Tuning a nanobody against a DUF4783 protein

The target is a DUF4783 domain-containing protein from Bacteroidota: MKNLIFLMFLVPAIAFANNQQNNPALEAISTALGAGDVNALSKYLADNVEISIQDKEQTYAKAKAMEVLKGFFDSNKPKAFAQVHKGQSRENSDQYCIGNLSATAGSYRVYLYLKVNGSNISIQEMRFDKE

The starting nanobody is: QWQLVESGGGLVQAGGSLRLSCTASGFISSFYYVGWYRQTAGNEREWVALITRRGIENYADSVKGRFTISRDNAKNTVYLQMNSLKPEDTAVYYCTAERSTSFGSGKRRYWGQGTPVTVSS

Modelled complex:
Amino acid sequence: MKNLIFLMFLVPAIAFANNQQNNPALEAISTALGAGDVNALSKYLADNVEISIQDKEQTYAKAKAMEVLKGFFDSNKPKAFAQVHKGQSRENSDQYCIGNLSATAGSYRVYLYLKVNGSNISIQEMRFDKE
Amino acid sequence: QWQLVESGGGLVQAGGSLRLSCTASGFISSFYYVGWYRQTAGNEREWVALITRRGIENYADSVKGRFTISRDNAKNTVYLQMNSLKPEDTAVYYCTAERSTSFGSGKRRYWGQGTPVTVSS
């Protein structure tokens, strides 16, 4: 029994590289943050979301959260959002992202906490801290 | 004011285990995350693991399944359990944390002094 194993080990590197694009909700959220697009973010906001700006935190219903985010983005027009660190729990019931938001008034460190319920992914917490 | 102190490093045979501790001088709930980096001679610090304020654990691919991060909020301590150690795990291990705010101090990222780990073959 002689196996032709050589034919099968060229594929792993390509498959690993493609794995970076398998979280479409977080990518949409990142794009929306970088554009200051509150309407796009609203698709992912939980019914009640904790928002902290400069360590002043409050929980808002979605409609009020959209107003708060619009006010923040109007005062801090985003140029780009770059993910620095991201991950998910073992069961993928929740996810986090830590990133840098470049804006007209300066850069912000951003912390996102996401809850996963089946195919639905929602932002439970957003923190913005100026660098 | 804010300090992180590592302990638990040492010399261990390949296949062995060590547990590192990182104790904060303040409440660890003030941090986005507490984590571990490691550094070998001539290289930049390499991320190893972290645990977020909501308890999400994340690991570098090179340590997944062998290392486990955990925390004890009552003791303001984060642990790194390192099992099935390999010679390539030899490094100085640094605890790091990032506060959710830099208000007052201007400093947001904190590092410990480092604890050396040597894994002999």

The site lies mostly on the target's strands, where Y96, I98, Y111 and Y113 offer aromatic and greasy surface alongside the charged E50, R109, E125, R127, D129 and E131. The nanobody reaches it with all three CDR loops. Numbering runs sequentially along each chain and follows no antibody scheme. Every structure and effect on binding here is a computed estimate, and nothing has been measured.

1. The first mutant pairs Y32H in CDR1 with S100G in CDR3. Y32 lies against target R109, Y111 and R127 and hydrogen bonds to D129, while S100 only grazes the surface. The pair is predicted to destabilize the complex greatly. The nanobody shifts, and H32 bonds to target R127 but loses R109 and D129, perhaps because the smaller ring cannot span the patch.

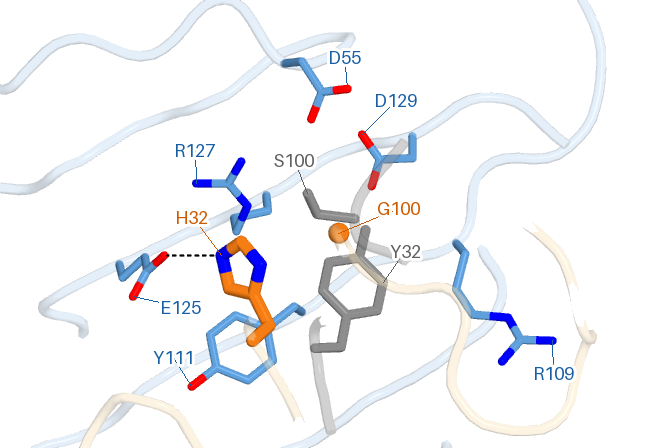
Y32H and S100G near target R109, Y111, R127 and D129, with old side chains in gray, new ones in orange and target residues in blue. The close-ups each come from a single predicted structure, whose polar contacts are dashed; the text goes by what most predictions agree on, which may be fewer bonds.

2. Next come R54H and R99S. In CDR2, R54 forms salt bridges with target E50 and E125 and rests on Y113; R99 in CDR3 has no lasting partner. This mutant is predicted to stabilize the complex, and both changes are kept. H54 hydrogen bonds to target Y111 and E125 and still touches Y113. A compact polar ring may suit these tyrosines, though R99S could also contribute.

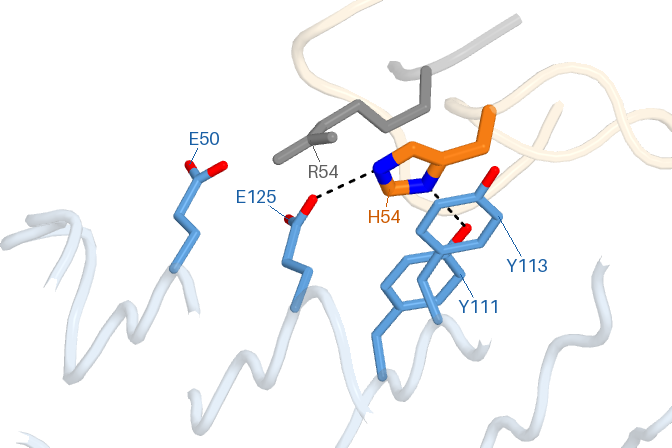
R54H beside target E50, Y111, Y113 and E125.

3. R108L replaces a CDR3 arginine that forms a salt bridge with target E131 and presses against target R109. The change is predicted to stabilize the complex and joins the best design so far. Leucine touches the same residues, and binder S102 gains a backbone hydrogen bond to target D55. Relieving repulsion between the arginines probably outweighs the lost salt bridge.

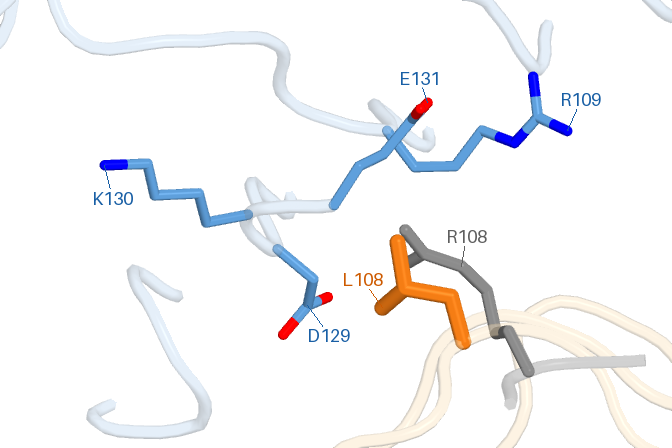
R108L beside target R109, D129 and E131.

4. This mutant combines Y33W, R53K, I56F and E98R. Y33 in CDR1 touches target I98, and I56 in CDR2 nestles among target Q88, D94, Q95, Y96 and Y113. R53 (CDR2) and E98 (CDR3) form salt bridges with target E125 and R109, respectively. A large destabilization is predicted, and the nanobody cannot be placed reliably. Reversing the charge opposite target R109 is one plausible cause.

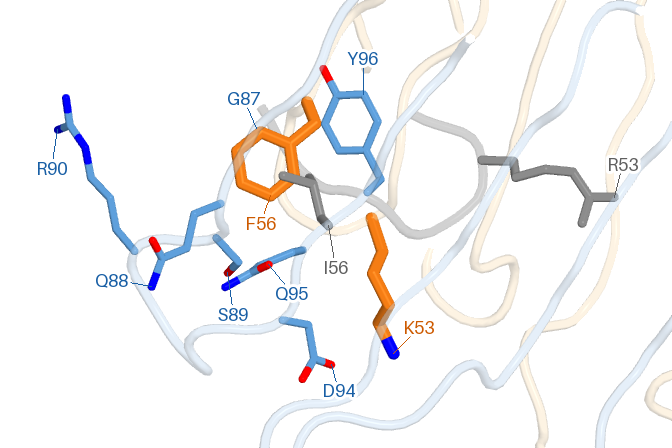
I56F and R53K, with target Q88, D94, Q95 and Y96.

5. H54R, N58D, S102A and R109A arrive together. H54 bonds to target Y111 and E125, N58 in CDR2 to target Y96 and the K86 backbone, and S102 to target D55. The binder's R109, in CDR3, sits near the target's R109. The set is predicted to destabilize the complex strongly. In a shifted pose, R54 regains its salt bridges, but the bonds to target K86 and D55 vanish. The restored charge pairs apparently cannot offset the other losses.

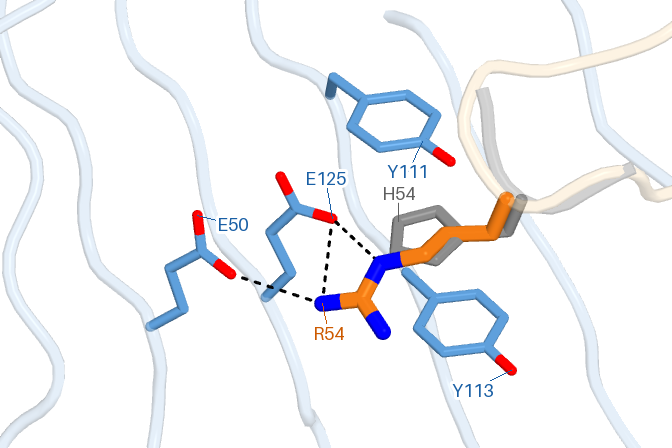
H54R among target E50, Y111, Y113 and E125.

6. Here the changes are Y32I, L50M, R53W and E98Q. Y32 by now also touches target I98 and bonds to the target's R109 backbone, L50 in CDR2 leans on target Y96, and R53 and E98 hold their salt bridges. The complex is predicted to be much less stable. I32 keeps only target Y111, M50 adds target H85, and neither salt bridge survives. Lost packing and lost charge pairing may both matter.

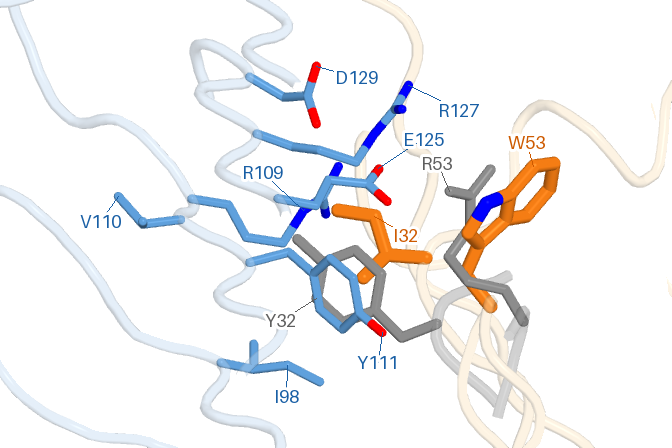
Y32I and R53W near target R109, Y111, E125 and R127.

7. Y32W alone enlarges the ring that lies against target I98, R109, Y111 and R127. It is predicted to destabilize the complex. Tryptophan still makes broad contact, but gives up target I98 and the hydrogen bonds to D129 and the R109 backbone. In this pose, the tyrosine hydroxyl seems more useful than extra bulk.

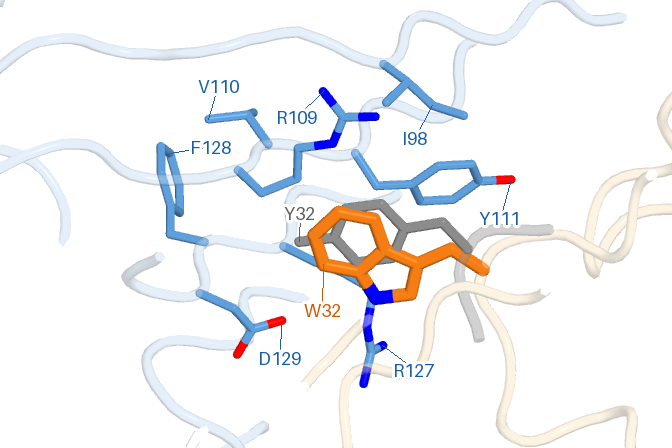
Y32W among target I98, R109, Y111, R127 and D129.

8. N58D by itself puts an acid in place of the amide that bonds to target Y96 and the K86 backbone. The prediction is a destabilized complex. D58 holds on to target Y96 but loses K86, probably because aspartate cannot donate a hydrogen bond to a backbone carbonyl.

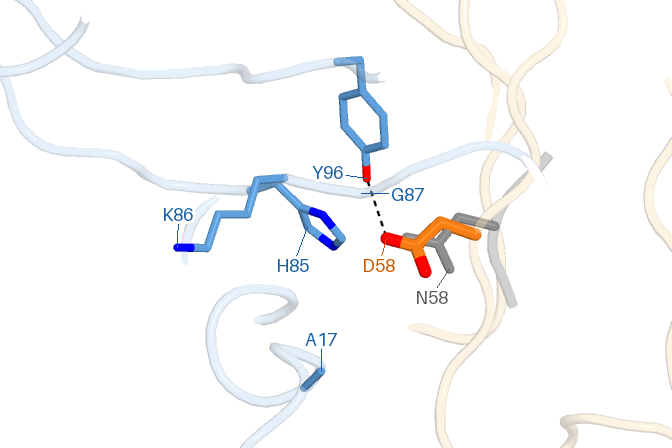
N58D beside target H85, K86 and Y96.

9. Y32T, I56L, S99M and L108F span all three loops. Y32 covers the patch around target Y111, I56 sits by target Y96 and Y113, S99 has no regular contact, and L108 touches target R109 and E131. Together they are predicted to destabilize the complex. The nanobody moves: T32 retains just target Y111 and R127, L56 loses target Y113, and F108 turns to target Q54 and D129. Thinner packing at 32 and 56 may be responsible.

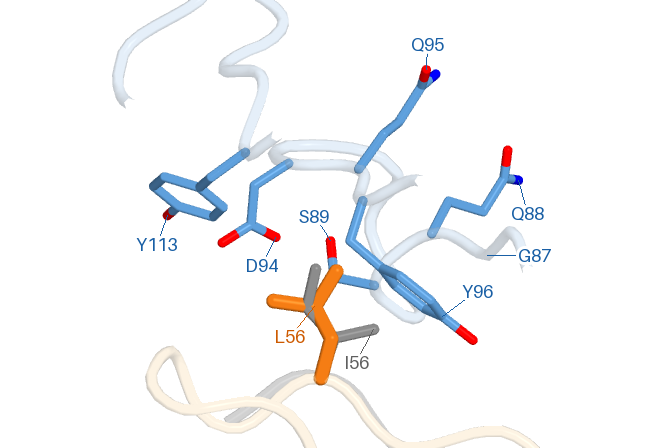
I56L among target Q88, D94, Q95, Y96 and Y113.

10. Y33F removes a hydroxyl from the ring touching target I98, while N58D alters the partner of target K86 and Y96. This pair is predicted to destabilize the complex severely. The pose changes, F33 spreads onto target Y96 and Y111, and D58 bonds to target H85 and Y96. Binder Y32 trades target I98, R109 and D129 for bonds to E125 and R127, so the cost may come partly from displacing an unchanged neighbor.

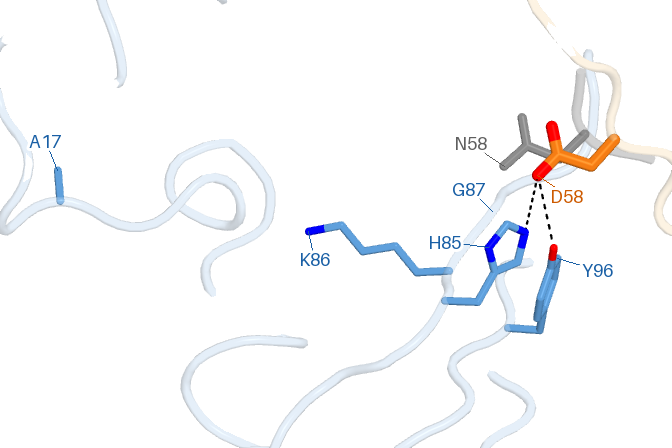
N58D with target H85, K86, G87 and Y96.

11. L50V shortens the side chain resting on target Y96, and R109K swaps the binder arginine near target R109. The predicted result is a sharp destabilization. V50 only brushes target Y96, K109 finds no steady partner, and the bond to target D55 is lost. Valine may be too short here, though neither change is tested alone.

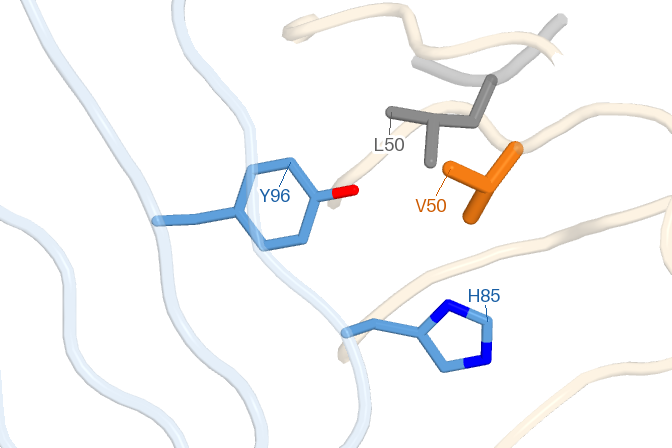
L50V beside target H85 and Y96.

12. Y32I and R53W return, with I56R and S99Y. Y32 and R53 both touch target Y111 and R127, R53 pairs with target E125, I56 lies against target Y96 and its neighbors, and S99 is free. These changes are predicted to destabilize the complex greatly. No dependable arrangement emerges, so there are no new contacts to explain the result.

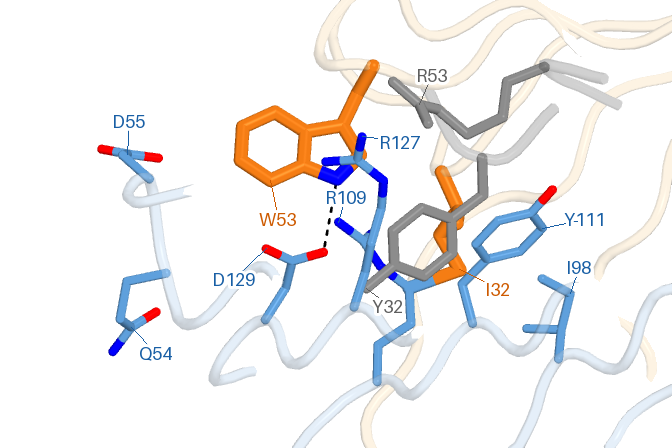
Y32I and R53W with target I98, R109, Y111, R127 and D129.

13. R53E reverses a charge lying between target E125 and R127, and S100K lengthens a residue that skims target D55. A large loss of complex stability is predicted. K100 reaches target R127, but E53 now faces the like charge of target E125. Turning that salt bridge into a repulsion is the likely problem, although binder Y32 also loses contacts.

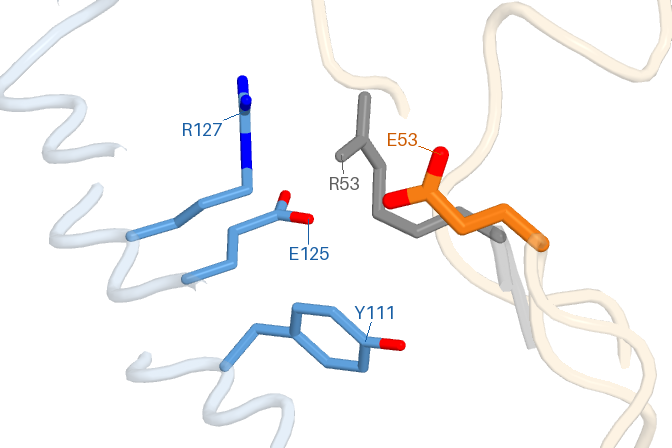
R53E beside target Y111, E125 and R127.

14. This mutant carries R53Y, H54L, E57W and E98Q. R53 and H54 both engage target E125, binder E57 in CDR2 grazes target Q88, and E98 pairs with target R109. It is predicted to destabilize the complex heavily. The nanobody shifts, Y53 hydrogen bonds to target E125, L54 keeps only target Y113, and W57 finds target R90. These contacts seem a poor trade for the salt bridges.

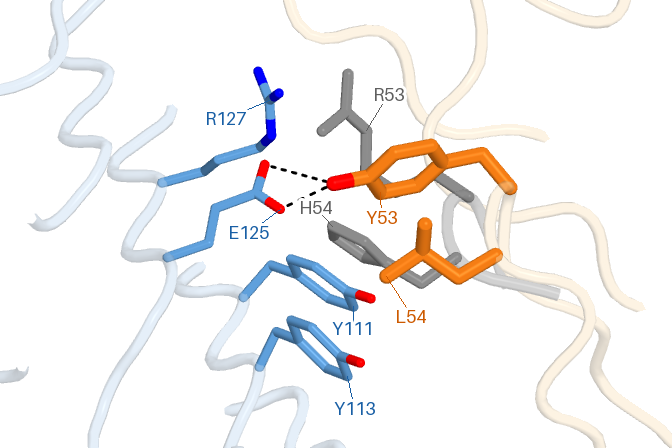
R53Y and H54L near target Y111, Y113, E125 and R127.

15. Y32R and E98Y replace the ring and the acid that both contact target R109. The complex is predicted to be strongly destabilized, and the nanobody's position becomes uncertain. Bringing a positive charge toward target R109 and R127 while removing a negative one plausibly creates repulsion.

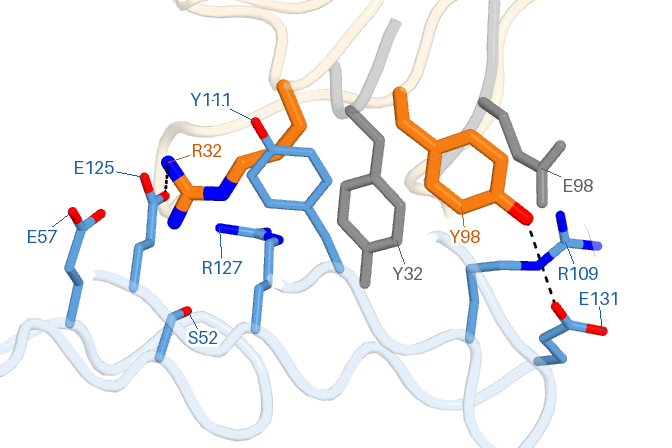
Y32R and E98Y with target R109, Y111, E125 and R127.

16. Y32W and N58D are combined with T52I and F103G. Y32 bonds to target D129 and the R109 backbone, and N58 to target K86 and Y96. T52 in CDR2 touches target Y96 and Y111, while F103 in CDR3 makes no lasting contact. The mutant is predicted to stabilize the complex, and all four changes stay. The nanobody resettles, with W32 against target Y96, I98, Y111, L112 and R127 and hydrogen bonded to E125. I52 and D58 rest on target Y96, G103 skims target D55, and E98 gains a bond to target Y111. Since Y32W and N58D are each predicted to be unfavorable alone, the combination probably permits a pose that suits them, but no single change can be credited.

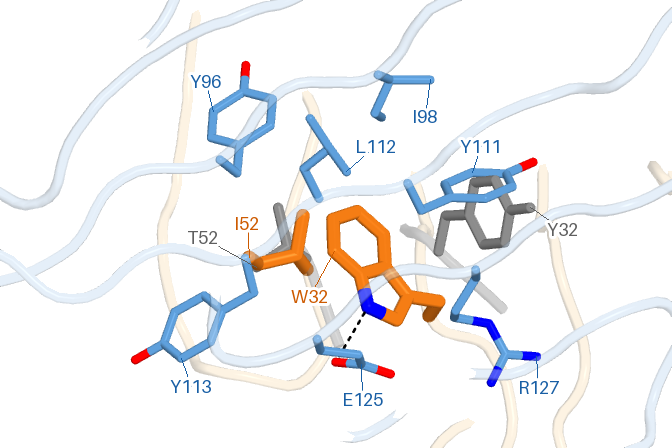
Y32W and T52I with target Y96, I98, Y111, L112, E125 and R127.

That mutant is the best design overall. It carries Y32W, T52I, R54H, N58D, R99S, F103G and R108L, and is predicted, with a confidently modelled interface, to form a far more stable complex than the start: QWQLVESGGGLVQAGGSLRLSCTASGFISSFWYVGWYRQTAGNEREWVALIIRHGIEDYADSVKGRFTISRDNAKNTVYLQMNSLKPEDTAVYYCTAESSTSGGSGKLRYWGQGTPVTVSS

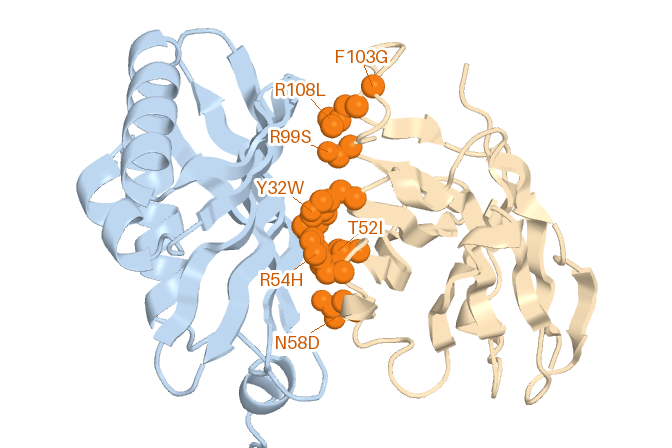
The whole final complex, with the target in pale blue, the binder in pale orange and side chains that differ from the start as orange spheres.

The predictions favor a large aromatic at binder position 32 that covers target I98, Y111 and R127 and also makes a hydrogen bond: tyrosine in the earlier pose, tryptophan in the final one. Around target Y96 they favor the binder's aliphatic L50, I52 and I56, plus a hydrogen bonding residue at 58, where aspartate succeeds only in the final combination. Target E125 is best served by binder R53 and H54, and target R109 by the acidic E98 and a neutral leucine at 108.

They disfavor an arginine at 108 crowding target R109. On the evidence of mutants with several changes, they also disfavor small or positive side chains at 32, a shorter one at 50, and giving up the salt bridges at 53 and 98.